# Side-chain replacements in a nanobody against a YdhG-like protein

The target is a YdhG-like domain-containing protein from Actinomycetes.

Target sequence: MTTDWRAARADEVRTLILQADPDITEEIKWRKPSNPDGVPTFSLDGLVCTLETYKDKIKVTFAQGASLPDPGQVLNASLTAGTRRAVDLKENDQLDADAFVELIRAAVAFSRK

Starting nanobody, the first parent: EVQLVESGGGLVQPGGSLTLSCAASGFISSLDAMAWYRQAPGKKRELVAGILGSMIIKYMDSVKGRFTISRDNAKNSVYLQMNSLRAEDTAVYYCARDSKGYIYGGNYDHWGQGTLVTVSS

Predicted complex (target, then binder):
């Protein structure tokens, strides 16, 4: 079930993002014929992160990721970007829930500044 | 209706290993959160490990590196591999399920009857 794993993983990540803070809201952006489902975008007083599905991975992007404390070293992609950092999750990766939620909560605190 | 049945508990020496199993009857969604809790005599029940889907995992600090939670959706089962067991790991271990996918706190809506793990020299 090669293509279905991305949908399942995206649902798992979405569920975890929404658990990090009950005030986080989701908005779907960038709907188009090639991606009619759009891109889930998560906000609390400002942008927290986006969740994108690629051919071989799921990517959670933090626009100000370079400014976030990440003691769990969850950010593993876009490391050479200016402010942007991301979490890339491939089919067989595992995600530490506490470390990820801590990162999400850091992003929420940043967006409230 | 979901029923959860744990097995694999027993008596083991410090430094030993056990594998706990939790077999579910009834439907378990891949988006259900599954967890292992434990309760020692005179103590509050505490989360040991949780898993959402097959990828998102949580451990309490004292068991990180020693315990591994895993899930086999085809067998409708959840496992806890316990290595390097210590006396303080002695407890009744419970399998739990939350249909909303919450792996934090005590929101779990289904519980097994528990399996006793005793770590004693």
């Amino acid at each position: 079930m090669t293509t279905d794993w991305r949908a399942a993983r995206a649902d798992e990540v979405r569920t975890l993002i929404l658990q990090a803070d009950p005030d986080i809201t989701e908005e779907i952006k960038w709907r188009k014929p090639s991606n009619p489902d759009g891109v889930p975008t998560f906000s609390l007083d400002g942008l927290v992160c986006t969740l994108e599905t690629y051919k071989d991975k799921i990517k959670v992007t933090f626009a100000q990721g370079a400014s976030l404390p990440d003691p769990g070293q969850v950010l593993n992609a876009s490391l050479t970007a200016g402010t942007r950092r991301a979490v890339d999750l491939k089919e067989n990766d595992q995600l530490d829930a506490d470390a990820f939620v801590e990162l999400i909560r850091a992003a929420v605190a940043f967006s409230r500044k | 209706e979901v029923q959860l049945v744990e097995s694999g508990g027993g008596l083991v020496q410090p430094g030993g290993s056990l594998t706990l199993s939790c077999a579910a009857s009834g439907f378990i969604s891949s988006l259900d959160a599954m967890a292992w809790y434990r309760q020692a005599p005179g103590k509050k029940r505490e989360l040991v490990a949780g898993i959402l889907g097959s990828m998102i995992i949580k451990y309490m600090d004292s068991v990180k590196g020693r315990f591994t939670i895993s899930r086999d959706n085809a067998k409708n089962s959840v496992y806890l591999q316990m290595n390097s067991l210590r006396a303080e790991d002695t407890a009744v271990y419970y399998c739990a399920r939350d249909s909303k996918g919450y792996i934090y706190g005590g929101n779990y809506d289904h519980w097994g009857q528990g399996t006793l793990v005793t770590v004693s020299s």

All structures and binding effects here are predicted by computation, not measured in experiments.

## Leu52Asn, Met55His and Tyr104Ile

With Leu52Asn, Met55His and Tyr104Ile, predicted binding is far weaker. In the parent, Leu52 rests on target Glu12 and Thr15, Met55 on target Arg9, Leu89 and Gln94, and Tyr104 on a patch around target Leu16 and Val101. The variant cannot be placed reliably. Lost hydrophobic fit is plausible, but no single replacement can be blamed.

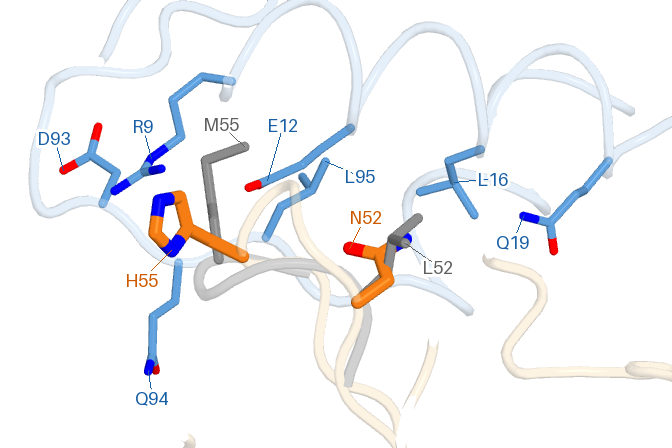
Met55His and Leu52Asn overlaid on the parent's pose near target Arg9, Glu12 and Gln94, with old side chains gray, new ones orange and target residues blue. Dashes in these pictures mark polar contacts in a single prediction; the description keeps to bonds found in a majority of the models.

## Leu31Tyr

Leu31Tyr, in CDR1, scores below the parent. Leucine lies against Asp11 and Glu12 on a target helix, whereas tyrosine meets target Met1 instead. The larger ring may fit poorly against the helix.

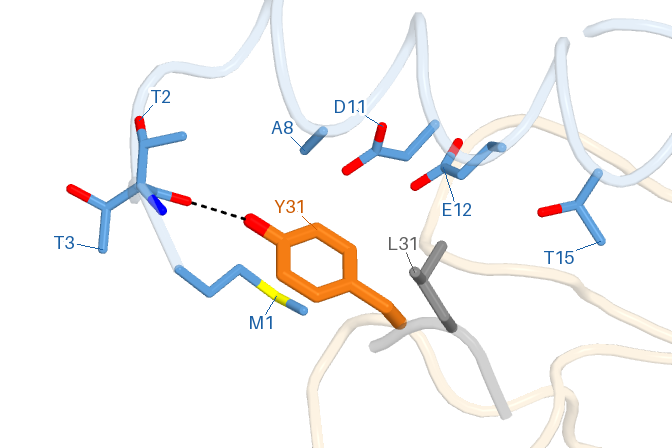
Leu31Tyr with target Met1, Asp11 and Glu12.

## Tyr104Phe

Tyr104Phe, in CDR3, strengthens predicted binding and is carried forward. Removing the hydroxyl sacrifices hydrogen bonds to target Ala97 and Asp98, yet the ring still covers both, along with target Leu16 and Val101. Binder Ile103 also gains contact with target Ala97. On this largely nonpolar patch, the hydroxyl's bonds may not repay the cost of taking it out of water.

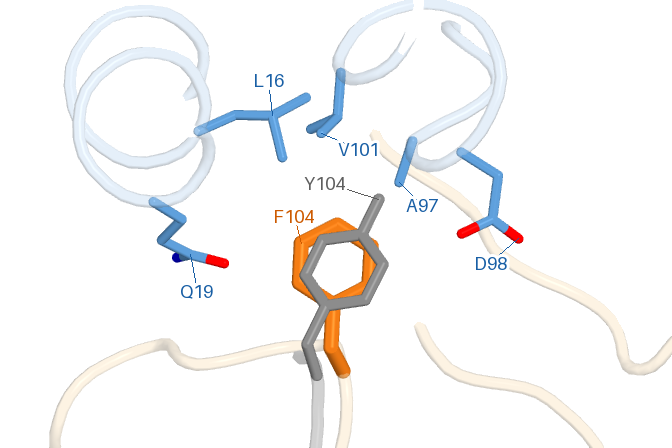
Tyr104Phe among target Leu16, Ala97, Asp98 and Val101.

## Tyr59Phe

The CDR2 variant Tyr59Phe scores above the parent and takes its place. Either ring only grazes target Asp98, so the contacts do not explain the gain.

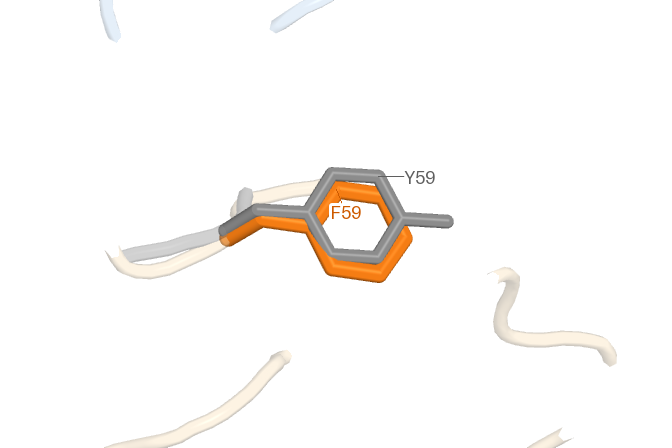
Tyr59Phe, with no target residue near enough to draw.

## Leu52Thr

Predicted binding is much weaker with Leu52Thr. This CDR2 leucine leans on target Thr15; threonine instead touches and hydrogen-bonds to target Glu12. The nanobody shifts, and its Leu31 leaves target Asp11 and Glu12. A longer, nonpolar side chain probably helps seat the binder on the helix.

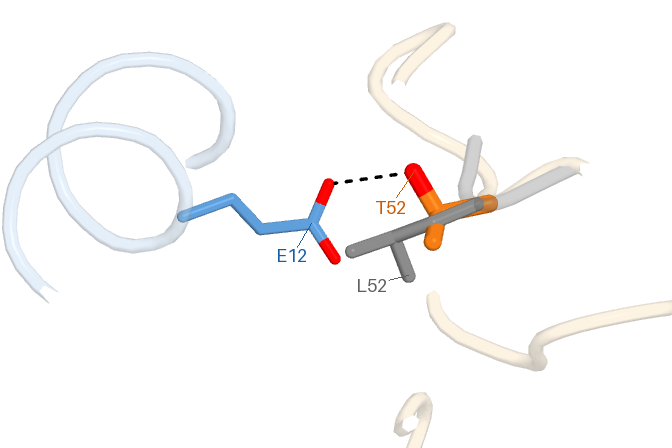
Leu52Thr beside target Glu12, with the parent overlaid on the new pose.

## Met55Ile, Ile57Thr and Phe104Asn

Together, Met55Ile, Ile57Thr and Phe104Asn score below the parent. Binder positions 55 and 57 keep their backbone bonds to target Leu95, but Ile55 misses target Leu89 and Thr57 no longer rests on target Gln94. Asn104 gives up most of the ring's contacts. Any of these losses could contribute.

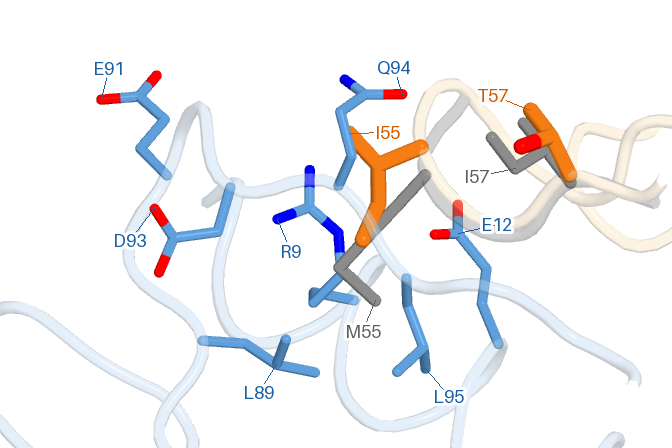
Met55Ile and Ile57Thr with target Arg9, Leu89, Gln94 and Leu95.

## Phe104Asn

On its own, Phe104Asn weakens predicted binding. Phenylalanine spans target Leu16, Ala97, Asp98 and Val101, while asparagine merely brushes Asp98 and Val101. A small polar amide seems a poor substitute for a broad hydrophobic ring.

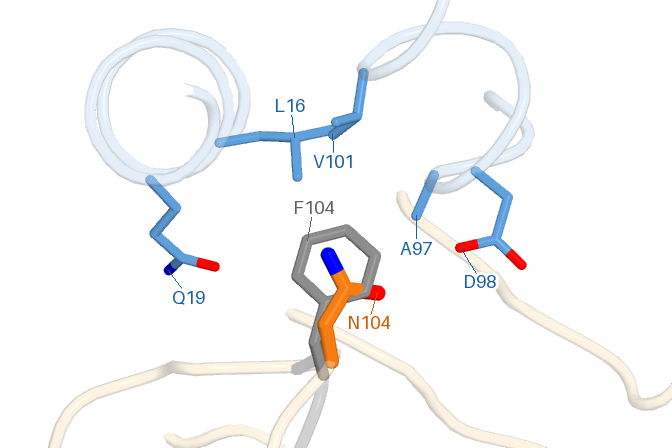
Phe104Asn facing target Leu16, Ala97, Asp98 and Val101.

## Tyr102Gln

Tyr102Gln, in CDR3, scores about level with the parent and is not retained. Both side chains lie against target Gln19, suggesting that this contact needs no aromatic ring.

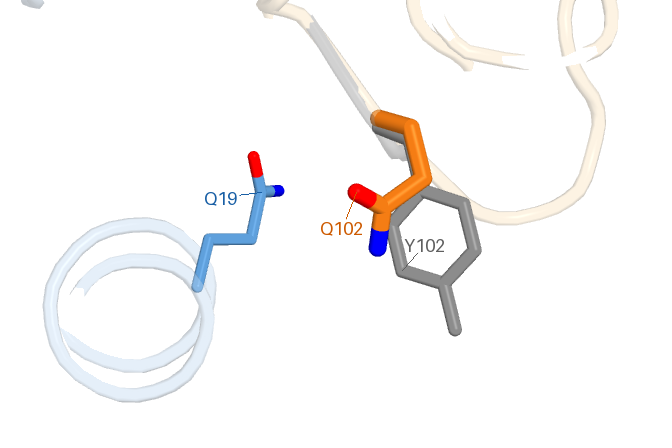
Tyr102Gln next to target Gln19.

## Ile56Met

The CDR2 replacement Ile56Met gives weaker predicted binding. Isoleucine bridges target Glu12 and Leu16 on one side and target Leu95 and Ala97 on the other. Methionine trades the Ala97 contact for target Val13. Both side chains are hydrophobic, so isoleucine's compact, branched shape may be what matters.

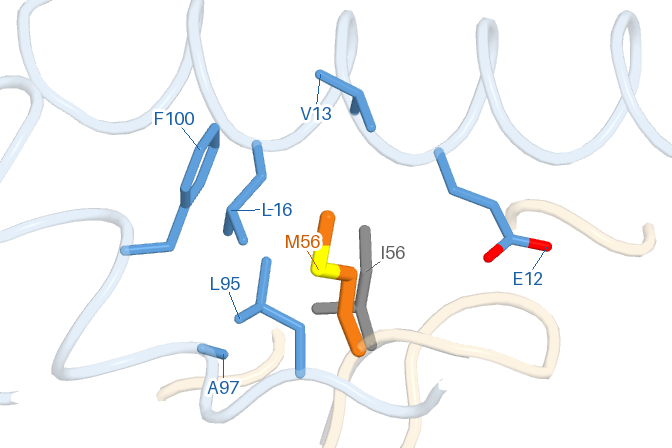
Ile56Met amid target Glu12, Val13, Leu16, Leu95 and Ala97.

## Ile56Lys

Ile56Lys scores far below the parent. No dependable bound arrangement emerges, so lysine's contacts are unknown. In isoleucine's place, it would bring a charge among target Leu16, Leu95 and Ala97, a cost that nearby target Glu12 apparently cannot offset.

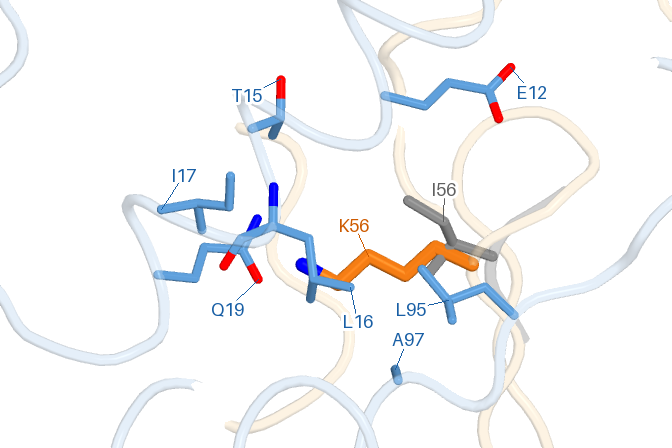
Ile56Lys superimposed on the parent's pose, with target Glu12, Leu16, Leu95 and Ala97.

## Gly53Leu

With Gly53Leu in CDR2, predicted binding becomes far weaker. Glycine hardly reaches target Glu12, whereas leucine contacts target Ala8 and Glu12 and adds a backbone hydrogen bond to the latter. These gains do not explain the result. Perhaps the loop needs a backbone shape that glycine adopts more easily.

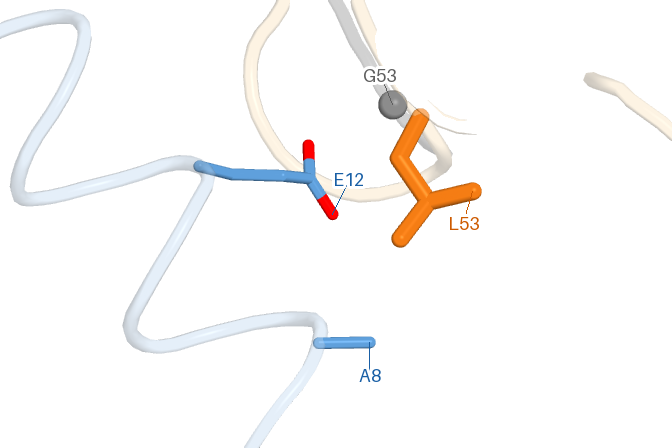
Gly53Leu beside target Ala8 and Glu12.

## Ile57Trp

The Ile57Trp variant scores far below the parent. Isoleucine sits against target Gln94 while its backbone hydrogen-bonds to the backbones of target Leu95 and Ala97. Tryptophan loses all this and simply rests on Ala97, and binder Met55 parts from target Leu89 and Gln94. The bulky ring probably disrupts the pairing of the backbones.

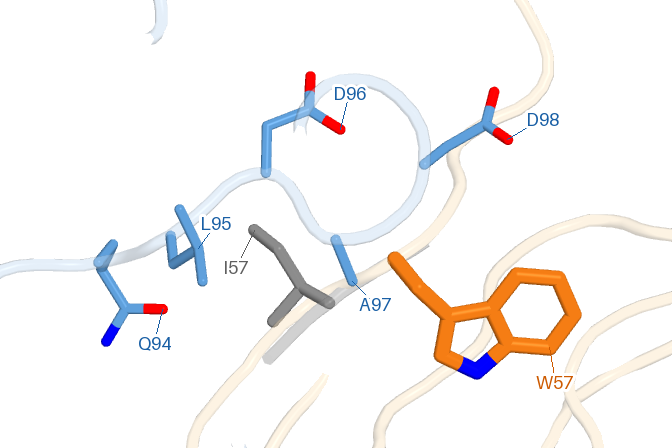
Ile57Trp along target Gln94 through Asp98.

## Ser54Gln, Met55Ile and Ile103Ser

Combining Ser54Gln, Met55Ile and Ile103Ser makes predicted binding much weaker. Gln54 lacks serine's hydrogen bond to target Arg9, Ile55 exchanges target Leu89 and Gln94 for Asp93, and Ser103 loses target Ala97. Binder Leu31, Leu52 and Phe104 also shed helix contacts. The loosening is widespread and cannot be assigned to one replacement.

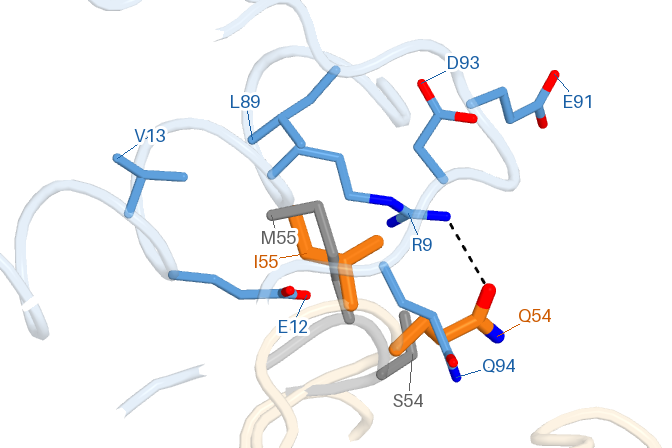
Met55Ile and Ser54Gln with target Arg9, Leu89, Asp93 and Gln94.

## Ile103Val

Ile103Val leaves predicted binding essentially unchanged, and the parent stays. Isoleucine rests on target Ala97, while the shorter valine only skims target Ala97 and Gln19. Close contact here appears to contribute little.

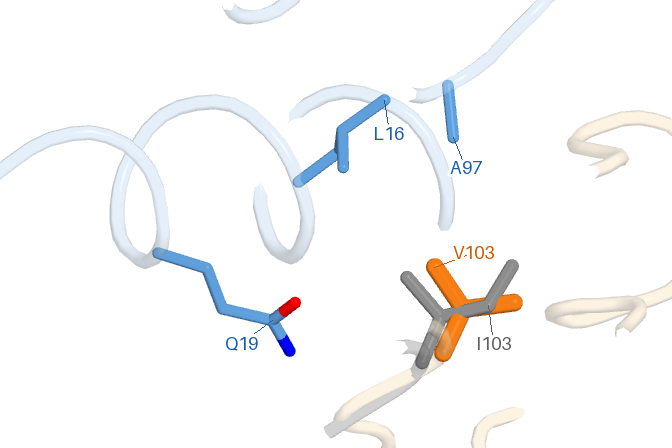
Ile103Val near target Leu16, Gln19 and Ala97.

## Ala33Val, Ser54Glu and Gly106Glu

Predicted binding is stronger with Ala33Val, Ser54Glu and Gly106Glu, and all three pass into the new parent. Glu54 turns serine's hydrogen bond with target Arg9 into a salt bridge and keeps the backbone bond to target Glu12. Binder Lys58 loses its packing against target Asp98, though their salt bridge remains. Binder positions 33 and 106 make no lasting target contact before or after. The new charge pair is the most visible explanation, but no variant isolates it.

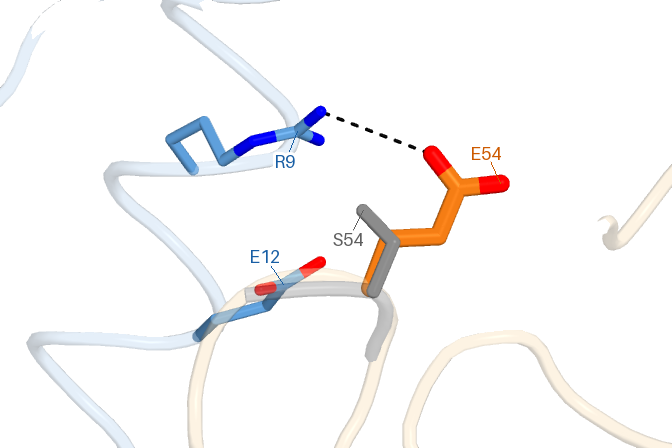
Ser54Glu with target Arg9 and Glu12.

## Ile57Leu

Ile57Leu scores far below the parent. Isoleucine contacts target Gln94 and pairs with the backbone at target Leu95 and Ala97, but the leucine variant yields no trustworthy complex. The side chains are isomers, so branching next to the backbone, which favors an extended chain, may support that pairing.

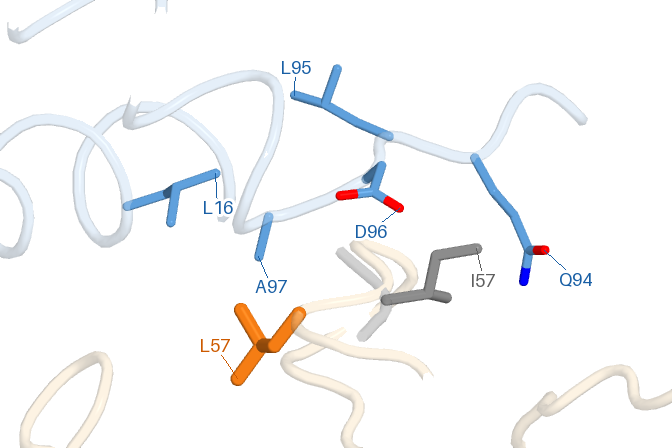
Ile57Leu placed on the parent's pose beside target Gln94, Leu95 and Ala97.

## Leu31Thr, Ile57His and Ile103Leu

A variant carrying Leu31Thr, Ile57His and Ile103Leu has weaker predicted binding. Thr31 keeps target Asp11 but loses Glu12, while Leu103 preserves isoleucine's contacts. His57 retains the backbone pairing, so branching is not essential for it, and also lies against target Leu95 and Asp96. Elsewhere, binder Phe104 loses target Leu16, and framework Ile69 loses its backbone bond to target Gln94. The individual effects cannot be separated.

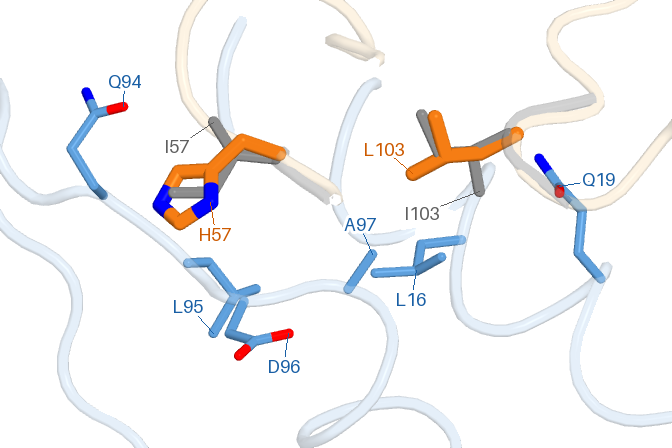
Ile57His and Ile103Leu with target Leu16, Gln19 and Gln94 through Ala97.

## The design with Ala33Val, Ser54Glu, Tyr59Phe, Tyr104Phe and Gly106Glu

The best design carries these five replacements. It scores far above the starting nanobody, and its interface is modelled with confidence.

Final sequence: EVQLVESGGGLVQPGGSLTLSCAASGFISSLDVMAWYRQAPGKKRELVAGILGEMIIKFMDSVKGRFTISRDNAKNSVYLQMNSLRAEDTAVYYCARDSKGYIFGENYDHWGQGTLVTVSS

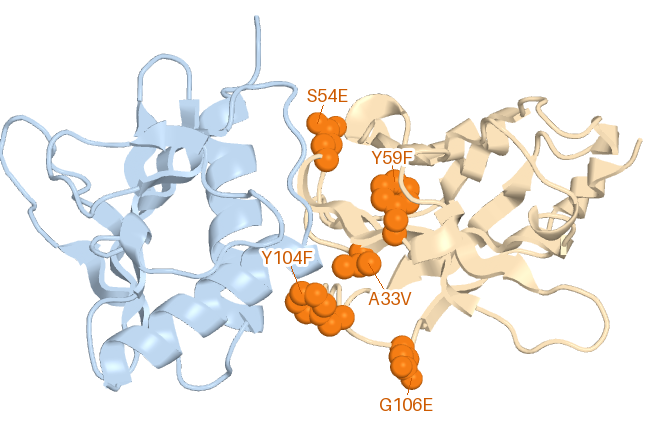
The final complex, with the target pale blue, the binder pale orange and side chains that differ from the start as orange spheres.

## What this target wants from a binder

The predictions favor an interface built on CDR2, whose Met55 and Ile57 pair with the target backbone around Leu95 and Ala97. Isoleucine is preferred at binder positions 56 and 57, leucine at 31 and 52 against the helix, and glycine at 53. A long nonpolar Met55 and an acidic Glu54 facing target Arg9 also look favorable, though both positions change only in combinations. Binder Lys58 supplies a salt bridge to target Asp98.

In CDR3, the predictions favor phenylalanine at 104 over target Leu16, Ala97 and Val101, with the backbones of binder Gly101 and Ile103 bonding to target Gln19. Binder position 102 tolerates glutamine and 103 tolerates valine. At the interface's edge, phenylalanine is preferred to tyrosine at 59, for no evident reason.

The predictions argue against small polar residues at binder positions 52 and 104, lysine or methionine at 56, extra bulk at 31, 53 and 57, and even the seemingly conservative leucine at 57. Added contacts or hydrogen bonds do not by themselves mean stronger predicted binding.